Target, the protein component of ribonuclease P from Rheinheimera: MFQNPFRVSSPLFTILVKANQLPHPRLGLTIAKKRVKLAVHRNRIKRCVRDNFRLHQHELPGVDLVLMVKGDISNTANDELHRQLEKLWRKIARQYTAQQSA

Starting design, an 88-residue minibinder: ESFLDRLSDEEMAEFARVIIRGMRRLGERDGGNPRIIFINIDPDDERASVDLDVDSGARRFSERARRNVSPADLPRVVEEAFDRLLDQ

Computed backbone of the complex, before any changes:
Amino acid sequence: MFQNPFRVSSPLFTILVKANQLPHPRLGLTIAKKRVKLAVHRNRIKRCVRDNFRLHQHELPGVDLVLMVKGDISNTANDELHRQLEKLWRKIARQYTAQQSA
Amino acid sequence: ESFLDRLSDEEMAEFARVIIRGMRRLGERDGGNPRIIFINIDPDDERASVDLDVDSGARRFSERARRNVSPADLPRVVEEAFDRLLDQ
Repeated sequence: MFQNPFRVSSPLFTILVKANQLPHPRLGLTIAKKRVKLAVHRNRIKRCVRDNFRLHQHELPGVDLVLMVKGDISNTANDELHRQLEKLWRKIARQYTAQQSA
Repeated sequence: ESFLDRLSDEEMAEFARVIIRGMRRLGERDGGNPRIIFINIDPDDERASVDLDVDSGARRFSERARRNVSPADLPRVVEEAFDRLLDQ
């Protein structure tokens, strides 16, 4: 309760963040099927997010994350997905630290 | 513009709370912490179909529930999908 959830956003994603009591983060991912209609595209996005999260998870504090895809990103290149995610991980770490100091 | 973009801060918080609770419940039951849960939502008509696809690292399983779901019902539908996964 006193670790207030917060939100970070980019053009492609919104992430809801809540502190956990673990030494590592956890990730939930939502994809709107109407926005990303083909399973092959949804599976590509899932893999990209999974791989990026695994690579960078040690840079994150102990937080539970809910990542939400904001629109039709079926044709968004993997490099752009990675860039957006990496900016969001950094925003999360900064805001988490700021919240701890408040 | 998507259904998720139209949610209030309170609706987002409730949705996130249910997902986070589900992740914790799966971690407690499976002896590990799930790393990624995939939830597929189709919200454009104020309806959603929910698929849960859990990758726990130790095992992978999938639960599919497709429903026409209003924004107000979405947390309940997601929680019910988690209940079905945990009932396995």

The site was centered on an exposed strand of the target, from Arg26 to Ala32. On one side lay a sheet surface formed by the target's Leu16, Thr30, Val66 and Met68. On the other ran a basic helix bearing its Arg42, Lys46, Arg50, Phe53 and Arg54. In the starting design, binder residues 35 to 41 paired with the exposed strand through backbone hydrogen bonds, the first helix covered the sheet, and aspartates in and just after the second strand met basic side chains.

All structures and binding outcomes described here were computed rather than measured. Each design was built on, and compared with, the incumbent, the best design up to that point.

The first design, D53Y, was predicted to be deleterious. Asp53, in the binder's second strand, had formed a salt bridge with the target's Lys46. The variant had no reliable docked structure, so one can only infer that a bulky, uncharged ring suited this spot less well than a carboxylate. The starting design remained the incumbent.

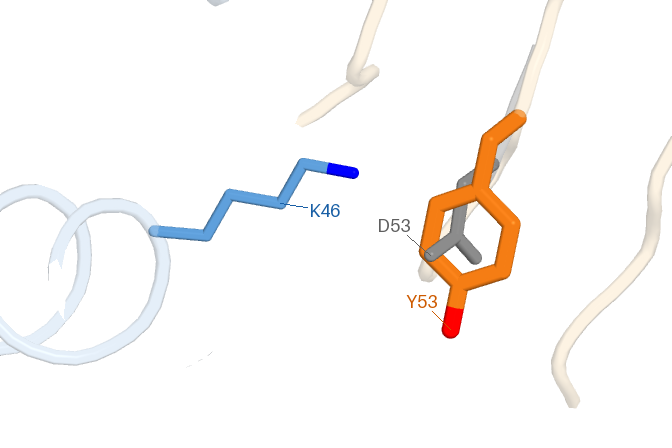
D53Y beside the target's Lys46, with the old side chain in gray, the new one in orange and target residues in blue. In every panel, a dashed line is a polar contact in that particular model; the text counts only contacts that most of the models share.

P34M/I37A was predicted to be neutral. In the binder's loop, Met34 only grazed the target's Arg26, as proline had. In the first strand, Ala37 kept both backbone pairings, with the target's Leu27 and Leu29, which suggests that this position worked mainly through its main chain. The pair was not carried forward.

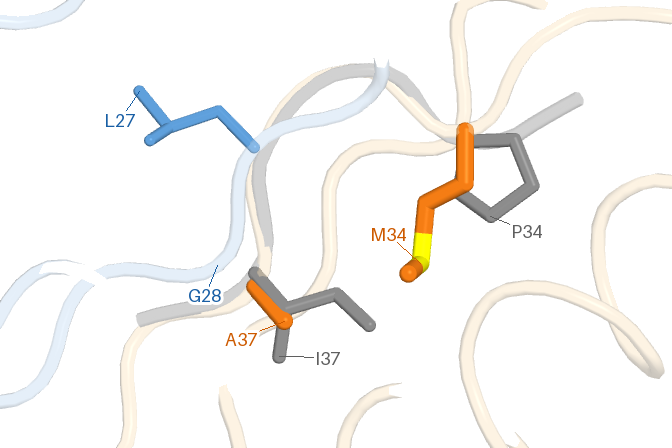
The I37A/P34M design, shown with the target's Leu27 and Gly28.

The calculation disfavored F38V/D44P. Both replacements fell in the binder's first strand, where Phe38 had rested against the target's Leu29, Lys46 and Arg50, and Asp44 against its Lys34. Valine offers less surface, and proline restricts the backbone, but the variant could not be placed with confidence and either might have been responsible. Both were dropped.

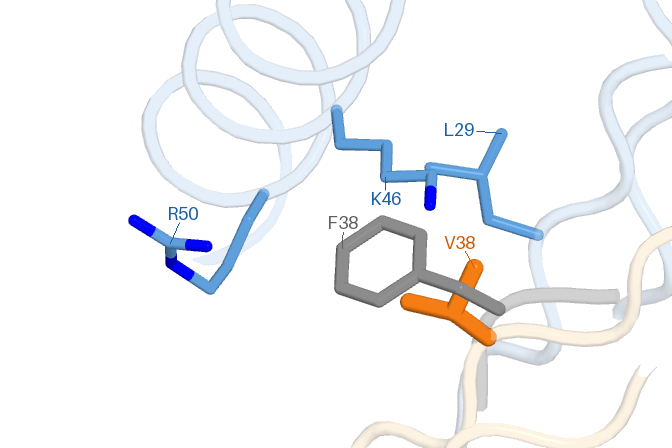
F38V among the target's Leu29, Lys46 and Arg50.

I37A/N40E was predicted to improve binding. Binder Asn40, in the first strand, had leaned on the target's Lys33, whereas Glu40 reached the target's helix and formed salt bridges with Arg42 and Lys46. Ala37 again preserved the strand pairing. A longer, acidic side chain between two positive charges was the likelier source of the gain, although N40E was not tested alone. This design became the incumbent.

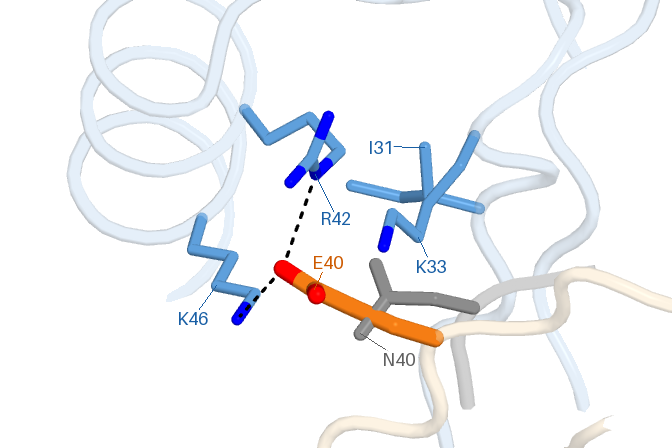
N40E with the target's Ile31, Lys33, Arg42 and Lys46.

I20Y/M23A/D42T/R47W was predicted to be severely damaging. In the binder's first helix, Ile20 had lain against the target's Asp64 and Val66, and Met23 had brushed target residues 26 to 28. In the binder's strands, Asp42 had touched the target's Lys33, while Arg47 had no consistent partner. With no dependable model of the complex, the loss could not be assigned to any one replacement, and none was kept.

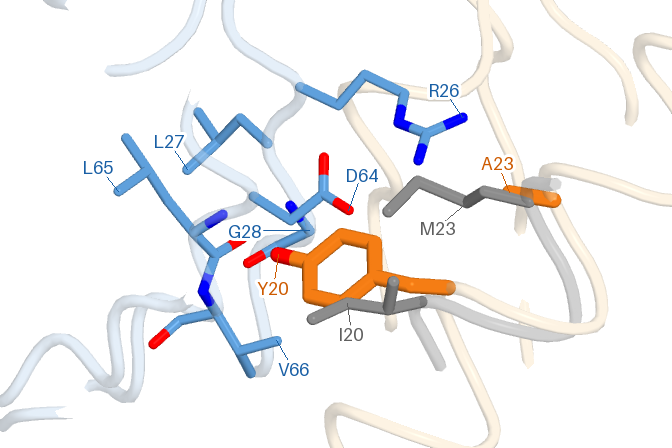
I20Y/M23A overlaid on the earlier design's pose, near the target's Arg26, Leu27, Gly28, Asp64 and Val66.

R35H/F38D was predicted to destabilize the complex greatly. Arg35, in the loop before the binder's first strand, had touched the target's His24 and hydrogen-bonded to its Gln57 and Leu27 backbone. In the variant the binder shifted: His35 lay against the target's Arg50, and Asp38 left the Leu29 patch for the target's Lys33. Binder Ala37 also lost its pairing with target Leu27. Added negative charge evidently did not make up for the disturbed packing, and the incumbent stood.

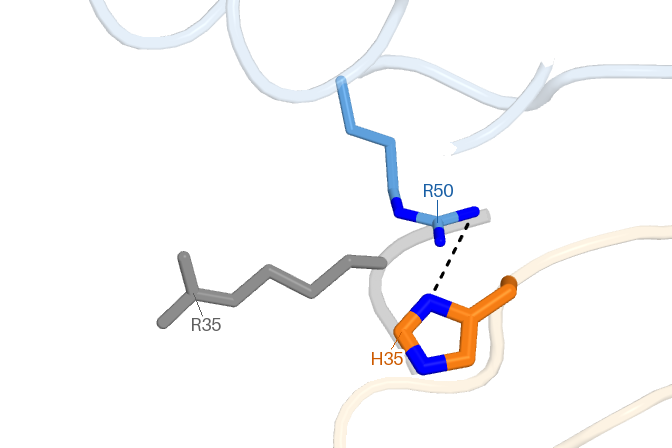
R35H beside the target's Arg50, with the old binder overlaid on the new pose.

S2D/M12V/F15Y/I20Q was predicted to be tolerated, with no net gain. Near the binder's N-terminus, Asp2 added a salt bridge to the target's Arg35. In the first helix, Tyr15 and Gln20 made hydrogen bonds to the target's Thr30 and Asp64, respectively. However, the shorter Val12 held only the target's Leu16, giving up Arg7 and Met68, and positions 15 and 20 lost target Met68 and Val66, respectively. New polar contacts may simply have offset lost packing. The set was not adopted.

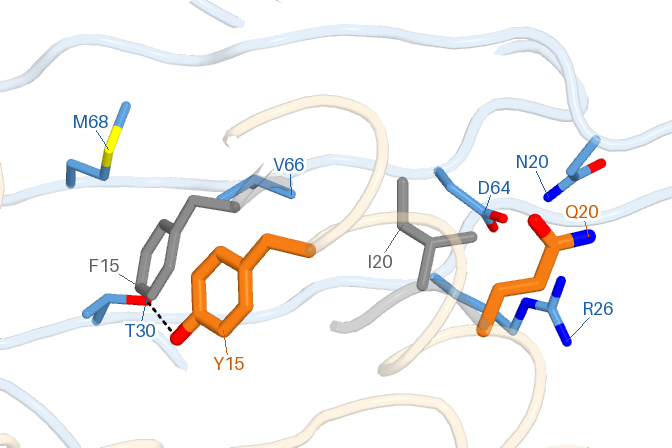
I20Q/F15Y facing the target's Arg26, Thr30, Asp64, Val66 and Met68.

F38V on its own was predicted to impair binding. Val38 still touched the target's Leu29 and Lys46 but no longer reached Arg50, and binder Glu40 stopped packing against target Arg42. The phenylalanine ring probably mattered because it spanned the gap from the target's strand to its helix, covering both a leucine and the aliphatic stems of two basic residues. Phe38 was retained.

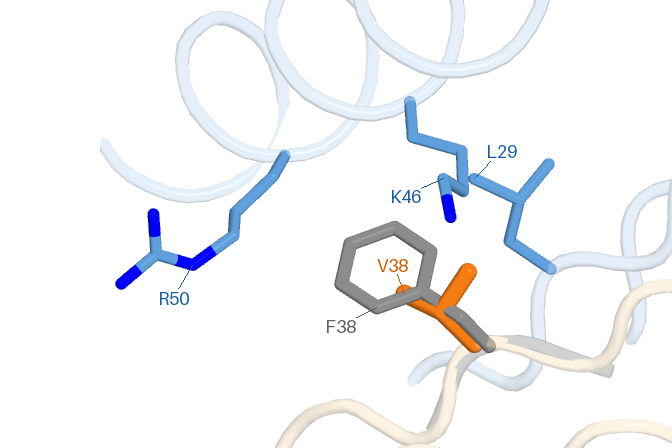
F38V alone, with the target's Leu29, Lys46 and Arg50.

R24Y/D51E was disfavored by the calculation. Position 24, in the binder's first helix, made only glancing contact with the target's Arg26 as either residue. In the second strand, Asp51 had been forming a salt bridge with the target's Lys46, whereas Glu51 merely brushed its Lys33. Keeping the charge thus did not keep the interaction, a plausible but unisolated cause of the loss. Neither replacement was kept.

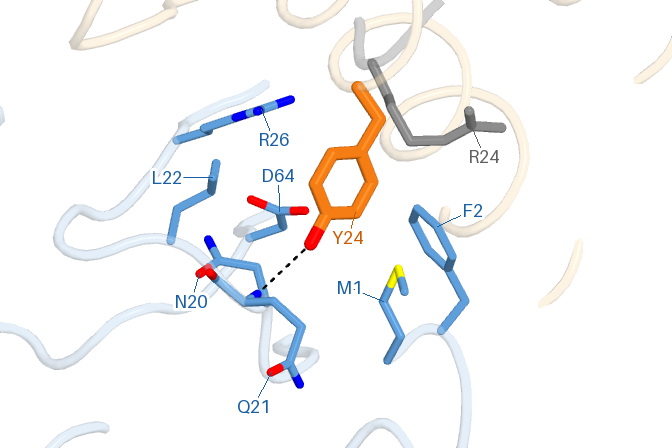
R24Y near the target's Asn20, Gln21, Leu22, Arg26 and Asp64.

The next design, I36Y, was predicted to be deleterious. Ile36, at the start of the binder's first strand, had nestled against the target's Arg50, Phe53 and Arg54. Tyrosine gained target Leu27, Leu29 and a hydrogen bond to the Lys46 backbone, but abandoned Phe53 and Arg54, while binder Phe38 lost its contact with target Arg50. The rigid ring appeared to crowd its neighbor and fit the groove poorly. The incumbent was unchanged.

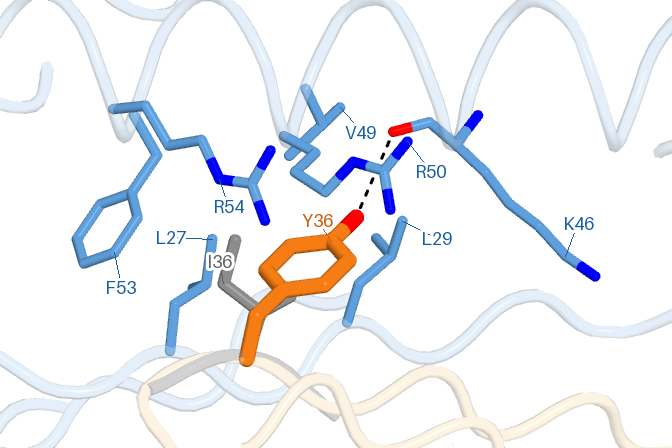
I36Y among the target's Leu27, Leu29, Lys46, Arg50, Phe53 and Arg54.

P34M/P75G was predicted to be strongly advantageous. Met34 now packed against the target's Arg26, which proline had scarcely touched, and binder Met23 gained contact with target Gly28. Position 75, in the binder's second helix, had no steady partner before or after. Removing two prolines may have let the binder settle differently, but these modest changes did not explain so large a gain, particularly as P34M had been part of a neutral design earlier. Both replacements entered the incumbent.

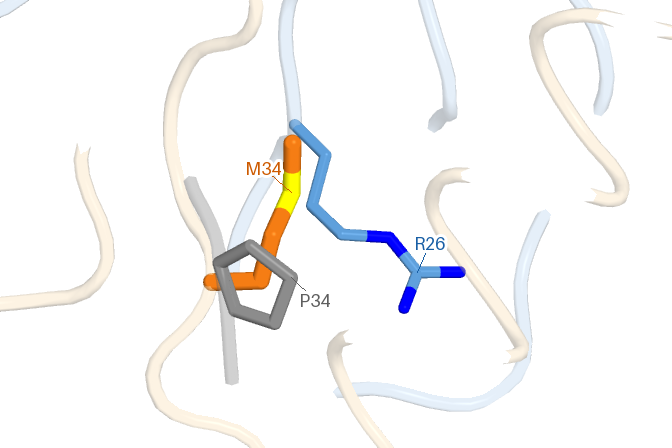
P34M next to the target's Arg26.

R35Q/D44Q was predicted to impair binding. Binder Gln35 kept the backbone bond to the target's Leu27 but traded arginine's packing and hydrogen bond with target His24 for contact with Arg26, which binder Met34 lost. Gln44 gave up only a faint touch on the target's Lys34. The rearranged loop seemed the more likely cause, though the pair was not separated, and both were discarded.

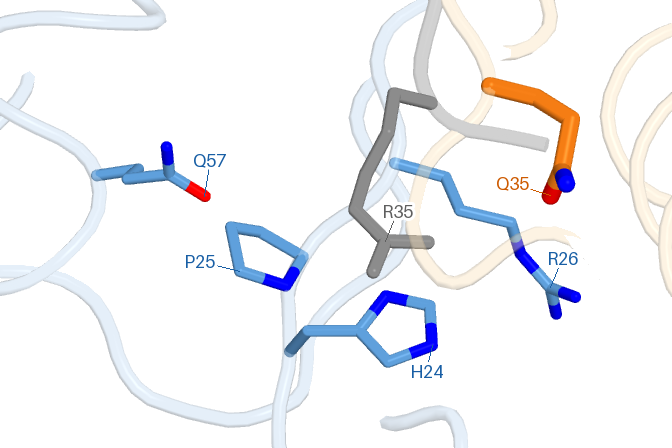
R35Q with the target's His24, Pro25, Arg26 and Gln57.

I19T/D44A was predicted to be highly damaging. Thr19, in the binder's first helix, still lay against the target's Val66, Ala44 lost a marginal contact with target Lys34, and binder Ile39 came off target Gly28. A smaller, polar residue on a hydrophobic surface could be costly, as could removing an acid near a lysine, but the contacts did not account for the size of the drop. The design was set aside.

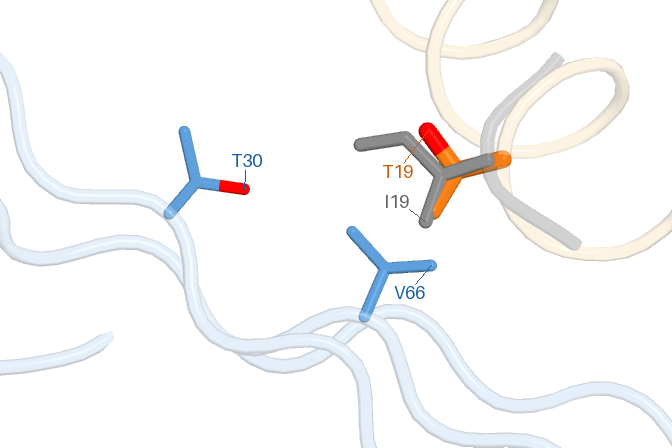
I19T beside the target's Thr30 and Val66.

The single replacement P43V was predicted to stabilize the complex. Pro43, late in the binder's first strand, had made a backbone hydrogen bond to the target's Lys34, which valine hardly touched. Instead, binder Asp42 formed a salt bridge with that lysine and Ile39 packed on target Thr30, although Asp53 lost its bridge to target Lys46. Valine suits strand geometry better than proline, so the benefit was probably indirect. This became the new incumbent.

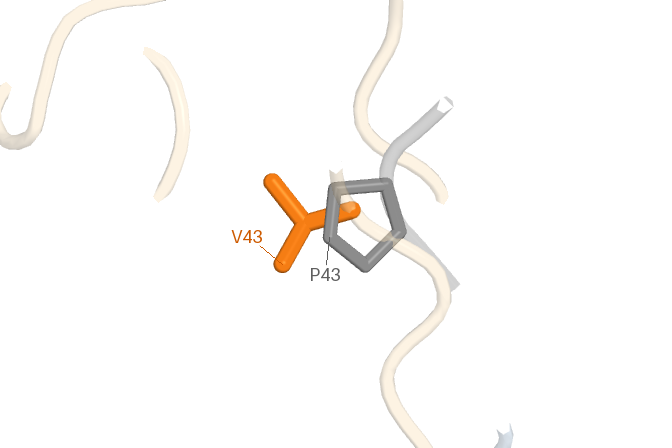
P43V, with no target residue close enough to be drawn.

D30F/I36M was disfavored by the calculation. Position 30, in the binder's first helix, had no lasting target contact either way, and Met36 touched the target's Arg50 and Phe53 just as isoleucine had. Elsewhere, binder Asp42 lost its bridge to target Lys34, and binder Arg60 and Arg64 approached the like-charged Arg50 and Lys33 of the target. Poorer electrostatics may have contributed, but the replaced residues' own contacts gave no explanation. The pair was not kept.

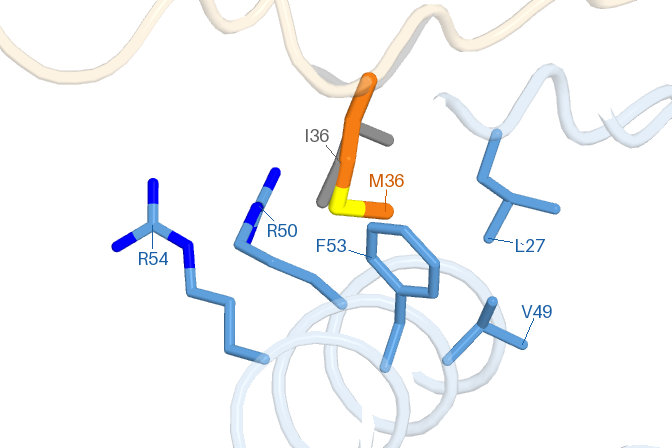
I36M with the target's Leu27, Val49, Arg50, Phe53 and Arg54.

R21E/G27D/I36M/D53E was predicted to be beneficial. In the binder's first helix, Glu21 had no steady partner, but Asp27 packed against the target's Arg26 and formed a salt bridge that glycine could not. Glu53 restored the bridge to target Lys46, and Met36 added target Arg54 to its contacts. Binder Arg24 moved clear of the target's Lys18 and Arg26, while losing its bridge to Asp64. Better charge matching was a reasonable explanation, though no replacement could be credited individually. All four were carried forward.

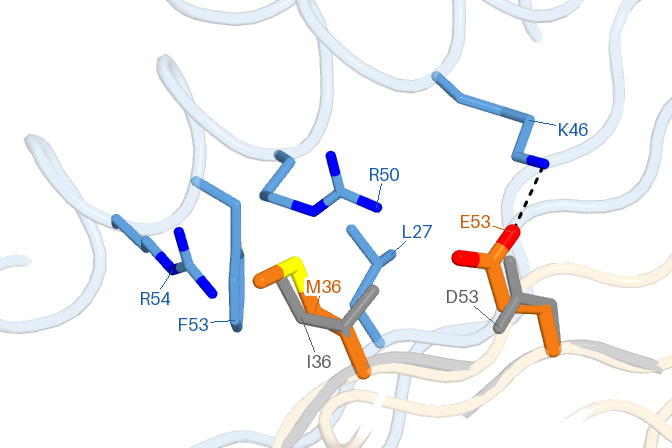
I36M/D53E against the target's Leu27, Lys46, Arg50, Phe53 and Arg54.

E1H/D83E was predicted to be neutral. Neither the binder's N-terminal residue nor position 83, in its second helix, engaged the target consistently before or after. A salt bridge appeared between binder Asp44 and target Lys34 without shifting the outcome, and the incumbent stayed.

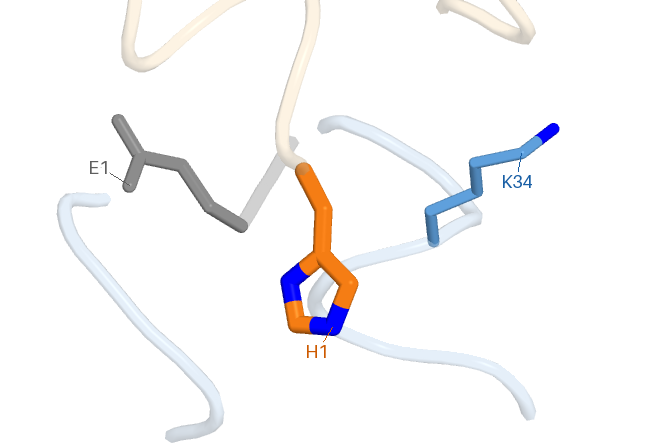
E1H and the target's Lys34, with the old binder overlaid on the new pose.

L4H/I20M was predicted to destabilize the complex. Leu4, in the binder's N-terminal loop, had lightly touched the target's Ala32 and Arg35, and histidine lost both. Met20 kept the target's Lys18, Asp64 and Val66 and added Val17. Further along the binder, Ile41 lost target Thr30 and Asp42 lost its bridge to target Lys34. These losses at the strand's end may have outweighed the wider helix contact, and the design was not adopted.

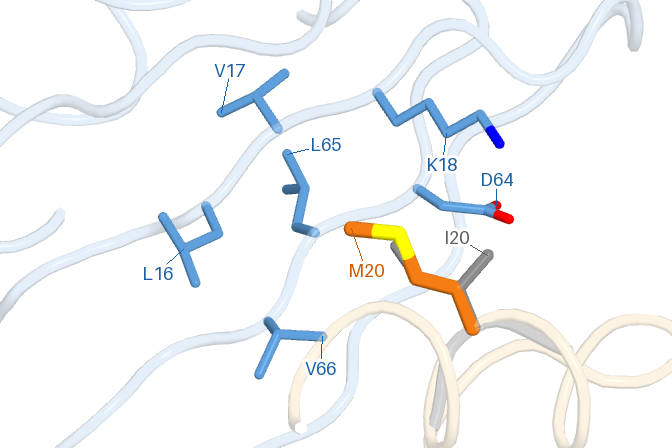
I20M among the target's Leu16, Val17, Lys18, Asp64, Leu65 and Val66.

The best design overall therefore carried R21E/G27D/P34M/I36M/I37A/N40E/P43V/D53E/P75G. It had a confidently modelled interface and was predicted to bind far better than the starting design.

Final design: ESFLDRLSDEEMAEFARVIIEGMRRLDERDGGNMRMAFIEIDVDDERASVDLEVDSGARRFSERARRNVSPADLGRVVEEAFDRLLDQ

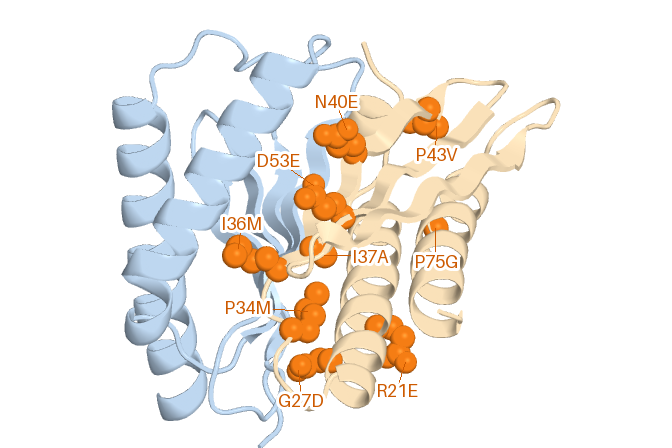
The whole final complex, with the target in pale blue, the binder in pale orange and side chains that differ from the start as orange spheres.

For this target, the predictions favored a binder strand paired with the backbone of Leu27, Leu29, Ile31 and Lys33. Alanine sufficed at binder position 37, but position 38 preferred phenylalanine to valine for covering the target's Leu29, Lys46 and Arg50. Position 36 accepted isoleucine or methionine against target Arg50 and Phe53, whereas tyrosine was disfavored. Valine was preferred to proline at position 43, and the largest gain accompanied the removal of binder prolines 34 and 75, for reasons that remained unclear.

Around this core, the favored designs placed acids within reach of specific basic residues: binder Asp27 at target Arg26, Glu40 at Arg42 and Lys46, Asp42 at Lys34, and Glu53 at Lys46. The binder's Met12, Phe15, Ala16, Ile19 and Ile20 supplied a hydrophobic helix face over the target's Leu16, Thr30, Val66 and Met68, and binder Arg35 held the target's His24.

The predictions argued against shrinking Phe38 or putting tyrosine at binder positions 36 or 53. Designs that replaced binder Arg35, Ile19 or Asp44 also fared worse, though always with another replacement present. An extra hydrogen bond or salt bridge did not guarantee a predicted gain, especially when existing packing was lost in exchange.